Substitutions in a minibinder against ribosomal protein bL12

The target was large ribosomal subunit protein bL12 from Actinomycetes, or possibly one domain of it.

Target sequence: MHAEPRAWSSTGAAARARRNEELLHSIEEMSLIDLADFVRAFEARFDVVSAGAPTVVSASGESAPAIEQQDEFDVVLQDAGNQKLRVIREVRALTNLGLSEAKDLVDSTPRPLLSKVSRETAERAKSQLERAGASVEVR

Starting binder sequence: SELSEEQRRLREERAEVLEVIADALAEIRRLIEEIRRLEREGGGSGERERRLRRTKRILRKDLKFLLELVSLYDEIQEKIDN

Co-folded model of the target and the binder:
């Protein structure tokens, strides 16, 4: 059984898929100059200027309890949920993975995300990912 | 109207995709600059060659994902327009 991409509801979707395949084929032949121009074209198309991500400064005064905790907890991303792109961004923030690496991780759940971290770090990571709609387990 | 709320949700989805597109473009530009820097340095260092190959591989993957994101953006835009 082959799993074709779903037929898109409009004629434009089929044309975009074919164009994307042609571009992917061409990417392996591009020089760095061609790639830079390619990127510039997308930046112009989407009007992407240095719109900064929000900078959040937390001044929480809550202290972590000093308890007999295992400092070797693992965080497992069990399911990405409905907001996969949000989860990808959170994974990048938590792991400093590149974009495609984070995407691969989120697409192949369940996958370990962090290993041998403190309970506090594991719980923060779990909370962040669950706010994005993911299912997360701390082991 | 209820159509207005659906339009709002679609525009929110589009904005989220756009944020990831912006992230992708920034990362791709950094990778291009790193490759240019590595190629200018020259030399026969095996470590440099391995880093260059790895960086090019990541760049290729990110470009592929960017095209997927653009397709998703366009799909959402069509729903907004309908």
């Amino acid at each position: 059984m082959h799993a074709e991409p779903r037929a898109w509801s409009s004629t434009g979707a089929a044309a975009r898929a074919r164009r994307n395949e042609e571009l992917l084929h061409s990417i392996e032949e591009m020089s760095l100059i061609d790639l830079a121009d390619f990127v510039r074209a997308f930046e112009a198309r989407f009007d992407v200027v240095s719109a900064g991500a929000p900078t959040v400064v937390s001044a929480s005064g809550e202290s972590a309890p000093a308890i007999e905790q295992q400092d070797e907890f693992d965080v497992v991303l069990q399911d990405a949920g409905n907001q996969k792109l949000r989860v990808i961004r959170e994974v990048r923030a938590l792991t400093n993975l590149g974009l495609s690496e984070a995407k691969d991780l989120v697409d192949s759940t369940p996958r370990p995300l962090l290993s041998k971290v403190s309970r506090e770090t594991a719980e923060r990571a779990k909370s962040q990912l669950e706010r994005a709609g993911a299912s997360v387990e701390v082991r | 109207s209820e159509l207005s709320e659906e339009q709002r949700r679609l525009r929110e989805e589009r904005a989220e995709v756009l944020e990831v597109i912006a992230d992708a473009l920034a990362e791709i530009r950094r990778l291009i600059e790193e490759i240019r820097r590595l190629e200018r340095e020259g030399g026969g260092s095996g470590e440099r060659e391995r880093r260059l190959r790895r960086t090019k591989r990541i760049l290729r993957k990110d470009l592929k994902f960017l095209l997927e994101l653009v397709s998703l953006y366009d799909e959402i835009q069509e729903k907004i327009d309908n």

All structures and effects on binding described here were computed, and none was tested by experiment.

1. The first trial made D62E in the starting design, which served as the parent. Binder D62, on helix 2, had hydrogen-bonded to target S100, including its backbone. For this binder, D62E was predicted to hinder binding severely. No reliable bound arrangement emerged. Glutamate keeps the charge but adds a carbon, so the longer side chain may not have fitted here.

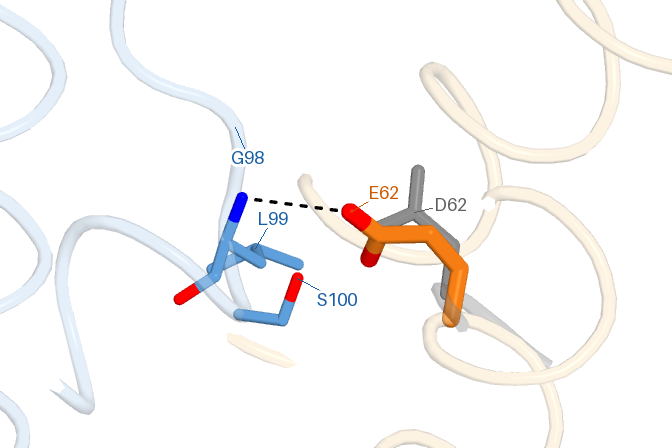
D62E beside target G98, L99 and S100, with the old side chain gray, the new one orange and target residues blue. Dashes in these pictures mark polar contacts in a single prediction; only those that persist from model to model count as bonds in the text.

2. R36H replaced an arginine on binder helix 1 that rested against target L32. The variant's predicted binding was on par with the parent's, and the parent stayed. Histidine also lay against that leucine, suggesting that the contact did not require arginine.

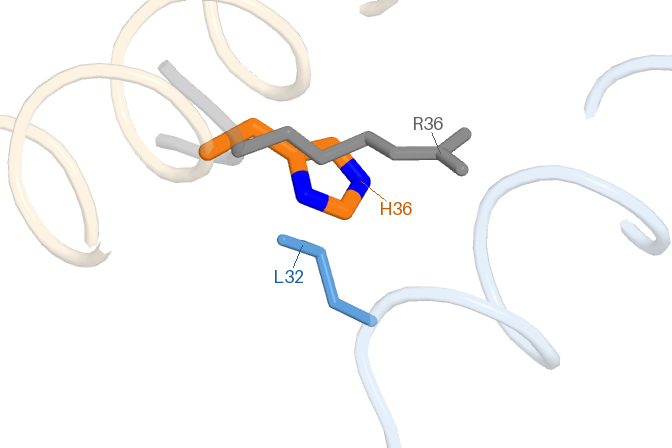
R36H beside target L32.

3. A22I, E27R and I32V altered helix 1 together. Binder A22 had touched target V48, and binder I32 target L35. Binder E27 had formed a salt bridge with target R92, packed against G98 and L99, and hydrogen-bonded to the L99 backbone. Judged against the parent, the combination greatly diminished predicted binding. The complex could not be modeled with confidence. Placing arginine near target R92 may have caused repulsion, but the three effects could not be separated.

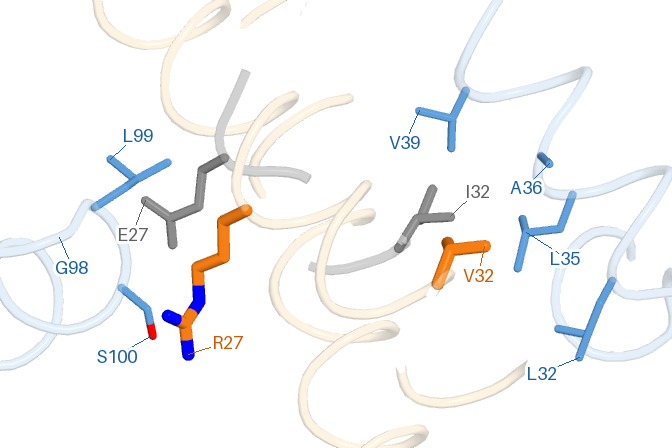
E27R and I32V with target L32, L35, V39 and G98 to S100.

4. This trial combined E16Q, R30N and F65W. Binder E16 had packed and paired its charge with target R86, binder R30 had no lasting partner, and binder F65 lay against target L99 and K103. The set was predicted to be binding-neutral and was not kept. Glutamine retained the packing without the salt bridge, and asparagine found no partner. Tryptophan additionally reached target L85 and I88, while binder L69 lost target L85, so gains and losses may have canceled.

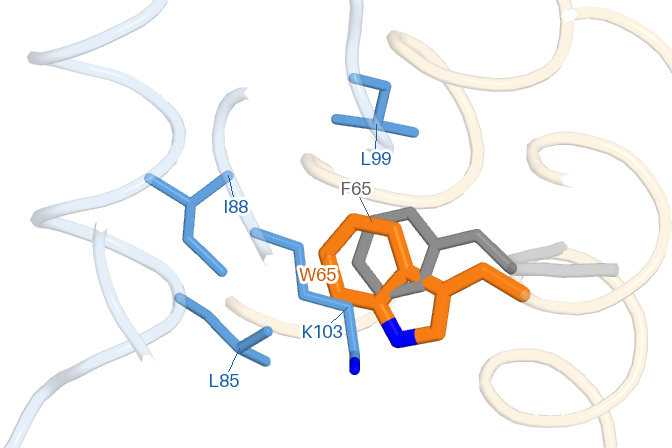
F65W among target L85, I88, L99 and K103.

5. I35T, D62N and F65R changed the binder residues touching target L32, S100, and the L99 and K103 pair, respectively. This variant's modeled binding was far weaker than the parent's. Threonine kept its contact, but positions 62 and 65 disengaged, the binder shifted, and its E16 and V17 lost target R86 and L85. Putting a positive charge beside a leucine and a lysine was a plausible cause, though F65R was not tried alone.

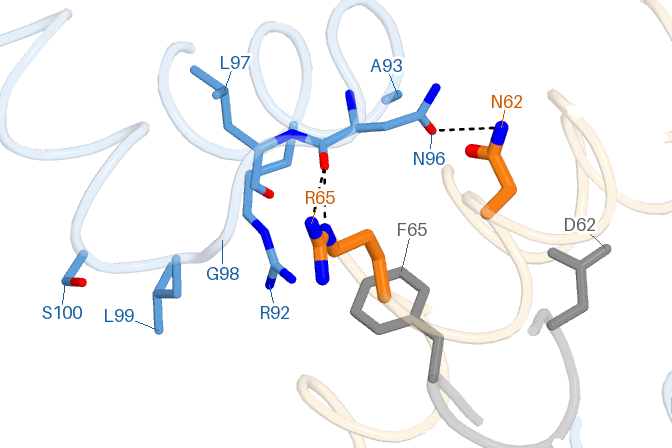
F65R and D62N near target R92 and N96 to S100.

6. Y73W, E75D and E78A fell late in helix 2. Binder Y73 had packed against target F46, while binder E75 grazed target R16 and binder E78 formed a salt bridge with it. Together they conferred no appreciable change in predicted binding, and the parent stood. Tryptophan still met target F46, aspartate still grazed the arginine, and alanine lost the salt bridge, which therefore seemed dispensable in this combination.

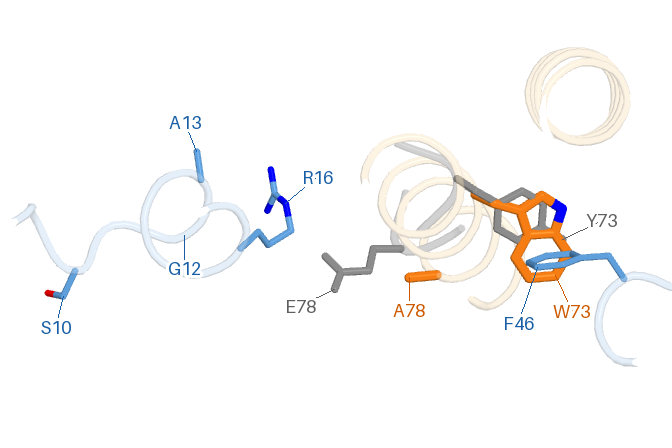
E78A and Y73W with target A13, R16 and F46.

7. E16L replaced the helix 1 glutamate that had packed against target R86 and formed a salt bridge with it. For this binder, the substitution was predicted to help binding, and the variant became the parent. Leucine kept the packing and also reached target L85. Covering nonpolar surface probably repaid the loss of the charge pair, since water competes for exposed salt bridges.

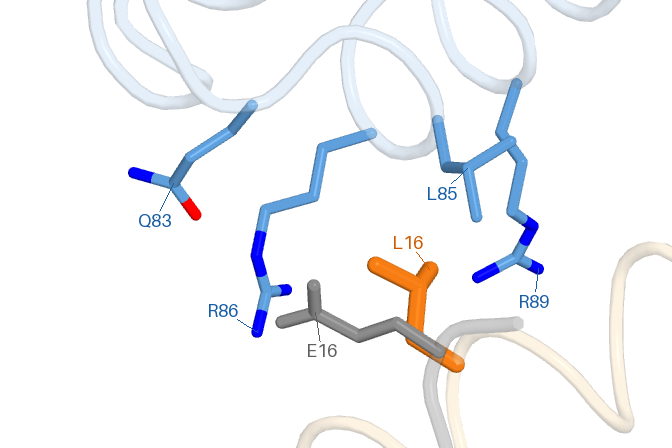
E16L with target Q83, L85, R86 and R89.

8. A24P replaced a binder alanine in the middle of helix 1 that only brushed target L99. Computed binding was much weaker than that of the parent, which was retained. No dependable placement on the target was found. Proline cannot donate a backbone hydrogen bond, and it probably distorted a helix that carried much of the interface.

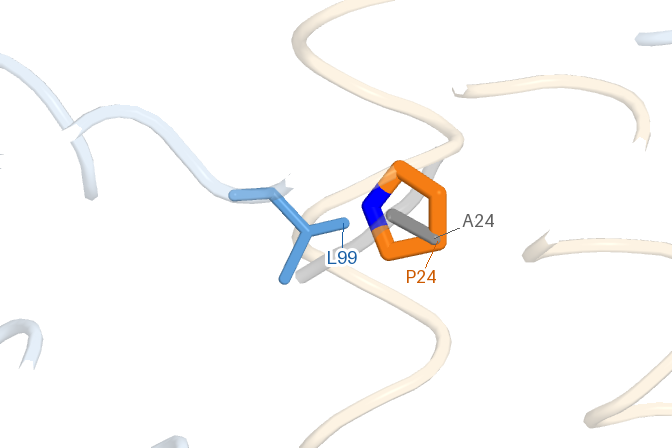
A24P beside target L99.

9. R36A shortened the binder arginine that lay against target L32. Judged against the parent, it left predicted binding essentially unchanged and was not adopted. Alanine scarcely reached the leucine, implying that this contact contributed little.

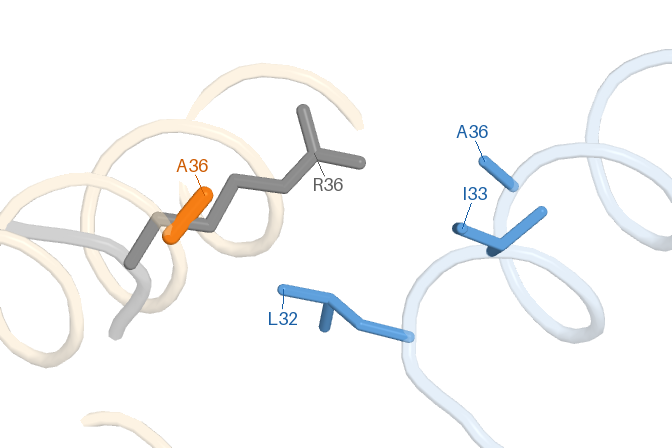
R36A near target L32, I33 and A36.

10. R30W, R36P and E68R came next. Binder R30 had no consistent contact, binder R36 touched target L32, and binder E68 skimmed target N20 and K103. The combination was predicted to be binding-neutral, leaving the parent in place. Tryptophan found no steady partner, and proline kept the leucine contact, perhaps tolerated because it lay toward the helix end. The new arginine sat near the like charge of target K103, and binder L67 lost a backbone hydrogen bond to target N20. A new salt bridge between binder R54 and target E101 may have compensated.

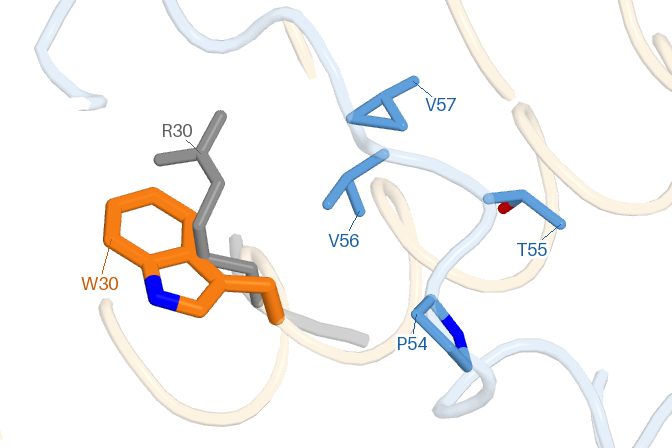
R30W near target P54 to V57.

11. E75Q removed the charge from a binder residue in marginal contact with target R16. The variant's predicted binding matched the parent's, so it was set aside. Glutamine packed against the arginine, but binder L59 lost target L35 and binder L67 lost its hydrogen bond to target N20. These small changes apparently balanced out.

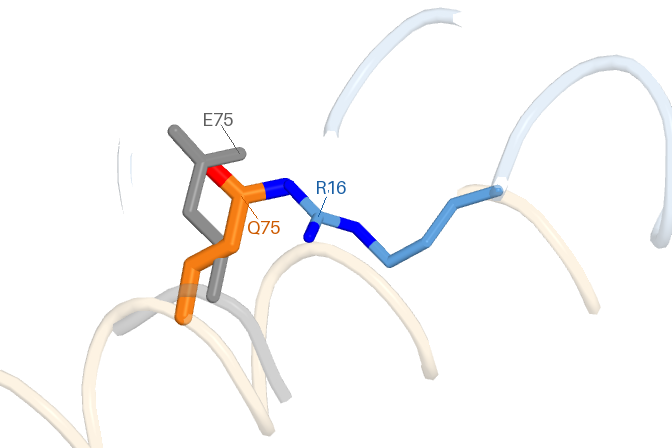
E75Q beside target R16.

12. R30I put a branched, nonpolar side chain where the binder's arginine had no stable contact. It conferred no real change in modeled binding, and the parent remained. Isoleucine only grazed target V56, consistent with a position outside the main interface.

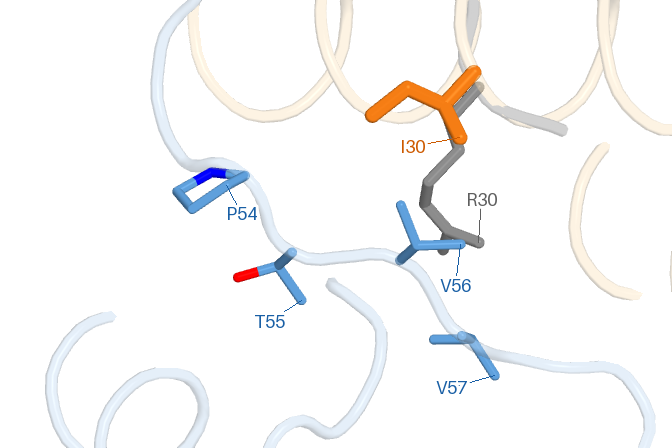
R30I near target P54 to V57.

13. E27F, R29L and E39N removed charges from helix 1. Binder E27 had engaged target R92, G98 and L99. Binder R29 formed a salt bridge with target E43 while lying near the like charge of target R40, and binder E39 brushed target L32. The set was predicted to hinder binding severely and was dropped. Phenylalanine touched only target G98, leucine packed against target A36, V39 and R40, and asparagine changed little. The new packing probably could not replace the lost salt bridges and backbone hydrogen bond, though no single substitution could be blamed.

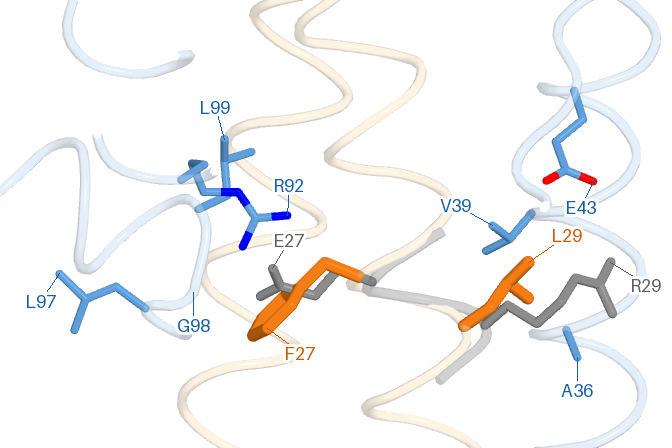
R29L and E27F with target A36, V39, E43, R92 and G98.

14. L18K, V20F and D62N were made together. Binder L18 had packed against target F46, binder V20 against target L85, R89 and L99, and binder D62 had hydrogen-bonded to target S100. This variant's predicted binding was stronger than the parent's, and it became the new parent. Lysine hydrogen-bonded to the backbone of target F46, phenylalanine added target I88 to the valine's partners, and asparagine only skimmed target L99 and S100. Binder F65 also gained target L85, while binder E27 lost target R92 and G98. Fuller nonpolar packing may have outweighed the polar losses, but the credit belonged to the set. D62N had also appeared in trial 5, so its own effect remained unclear.

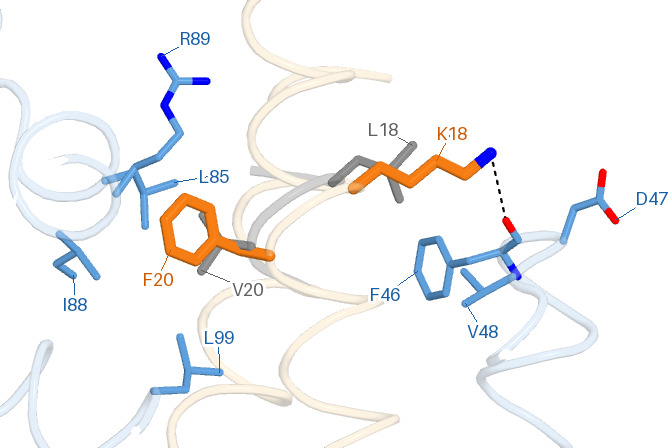
V20F and L18K with target F46, L85, I88, R89 and L99.

15. L63F, L67F and E75D altered helix 2. Binder L63 had packed against target I27 and L35, binder L67 against target N20, L23, L24 and I27, and binder E75 had grazed target R16. Judged against the parent, they conferred no clear change in predicted binding and were not kept. Both rings reached target F38. Binder F63 also added target V39, while binder F67 traded target I27 for F42 and made a backbone hydrogen bond to target N20. Aspartate formed a salt bridge with target R16, and binder L16 lost target R89. The contacts did not explain the absence of a gain.

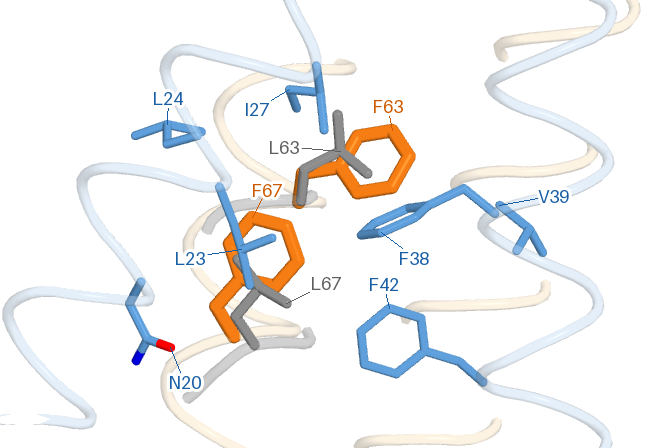
L67F and L63F with target N20, L23, L24, I27, F38, V39 and F42.

16. L63F alone enlarged the binder leucine that touched target I27 and L35. It was predicted to be binding-neutral and was not adopted. The ring kept those partners and added target F38 and V39, suggesting that this surface had room for phenylalanine but was adequately covered by leucine.

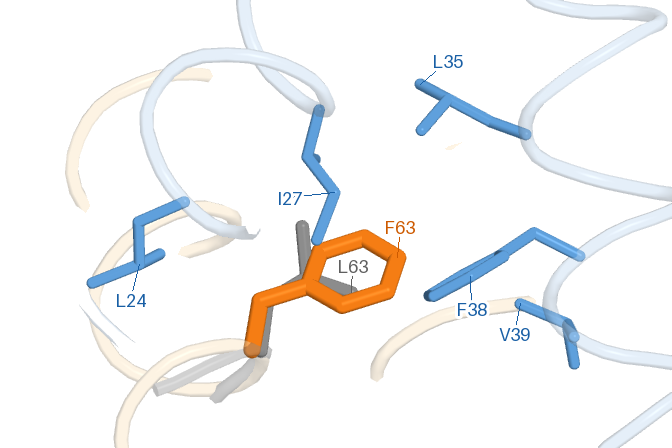
L63F with target L24, I27, L35, F38 and V39.

The best design came from trial 14 and carried E16L, L18K, V20F and D62N. Its modeled interface was confident, and its predicted binding was far stronger than the starting design's.

Final binder sequence: SELSEEQRRLREERALVKEFIADALAEIRRLIEEIRRLEREGGGSGERERRLRRTKRILRKNLKFLLELVSLYDEIQEKIDN

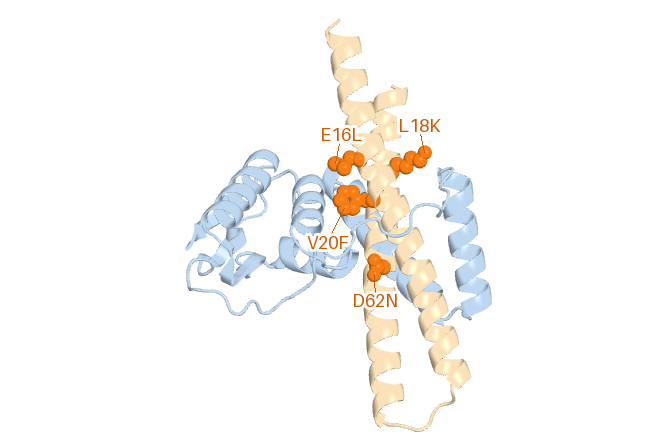
The final complex, with the target pale blue, the binder pale orange and the changed side chains as orange spheres.

The predictions favored nonpolar cover for the target patch around L85, I88 and L99. Leucine at binder position 16 had the clearest support, with phenylalanine at 20 as part of a combination and an aromatic ring retained at 65. Binder I21, L25, L66, V70 and Y73 covered target F42 and F46, although most were never varied. Leucines at binder positions 63 and 67 sufficed for the surface around target I27.

Polar contacts completed the modeled interface, including binder K18 with the backbone of target F46, and binder E19, D23, R29 and D74 with target R89, R92, E43 and R45, respectively. Binder positions 30, 36 and 75 tolerated changes without predicted gain. The predictions argued against proline at binder position 24 and glutamate at 62 and, less certainly because the substitutions came in groups, against replacing binder E27 or putting arginine at 65.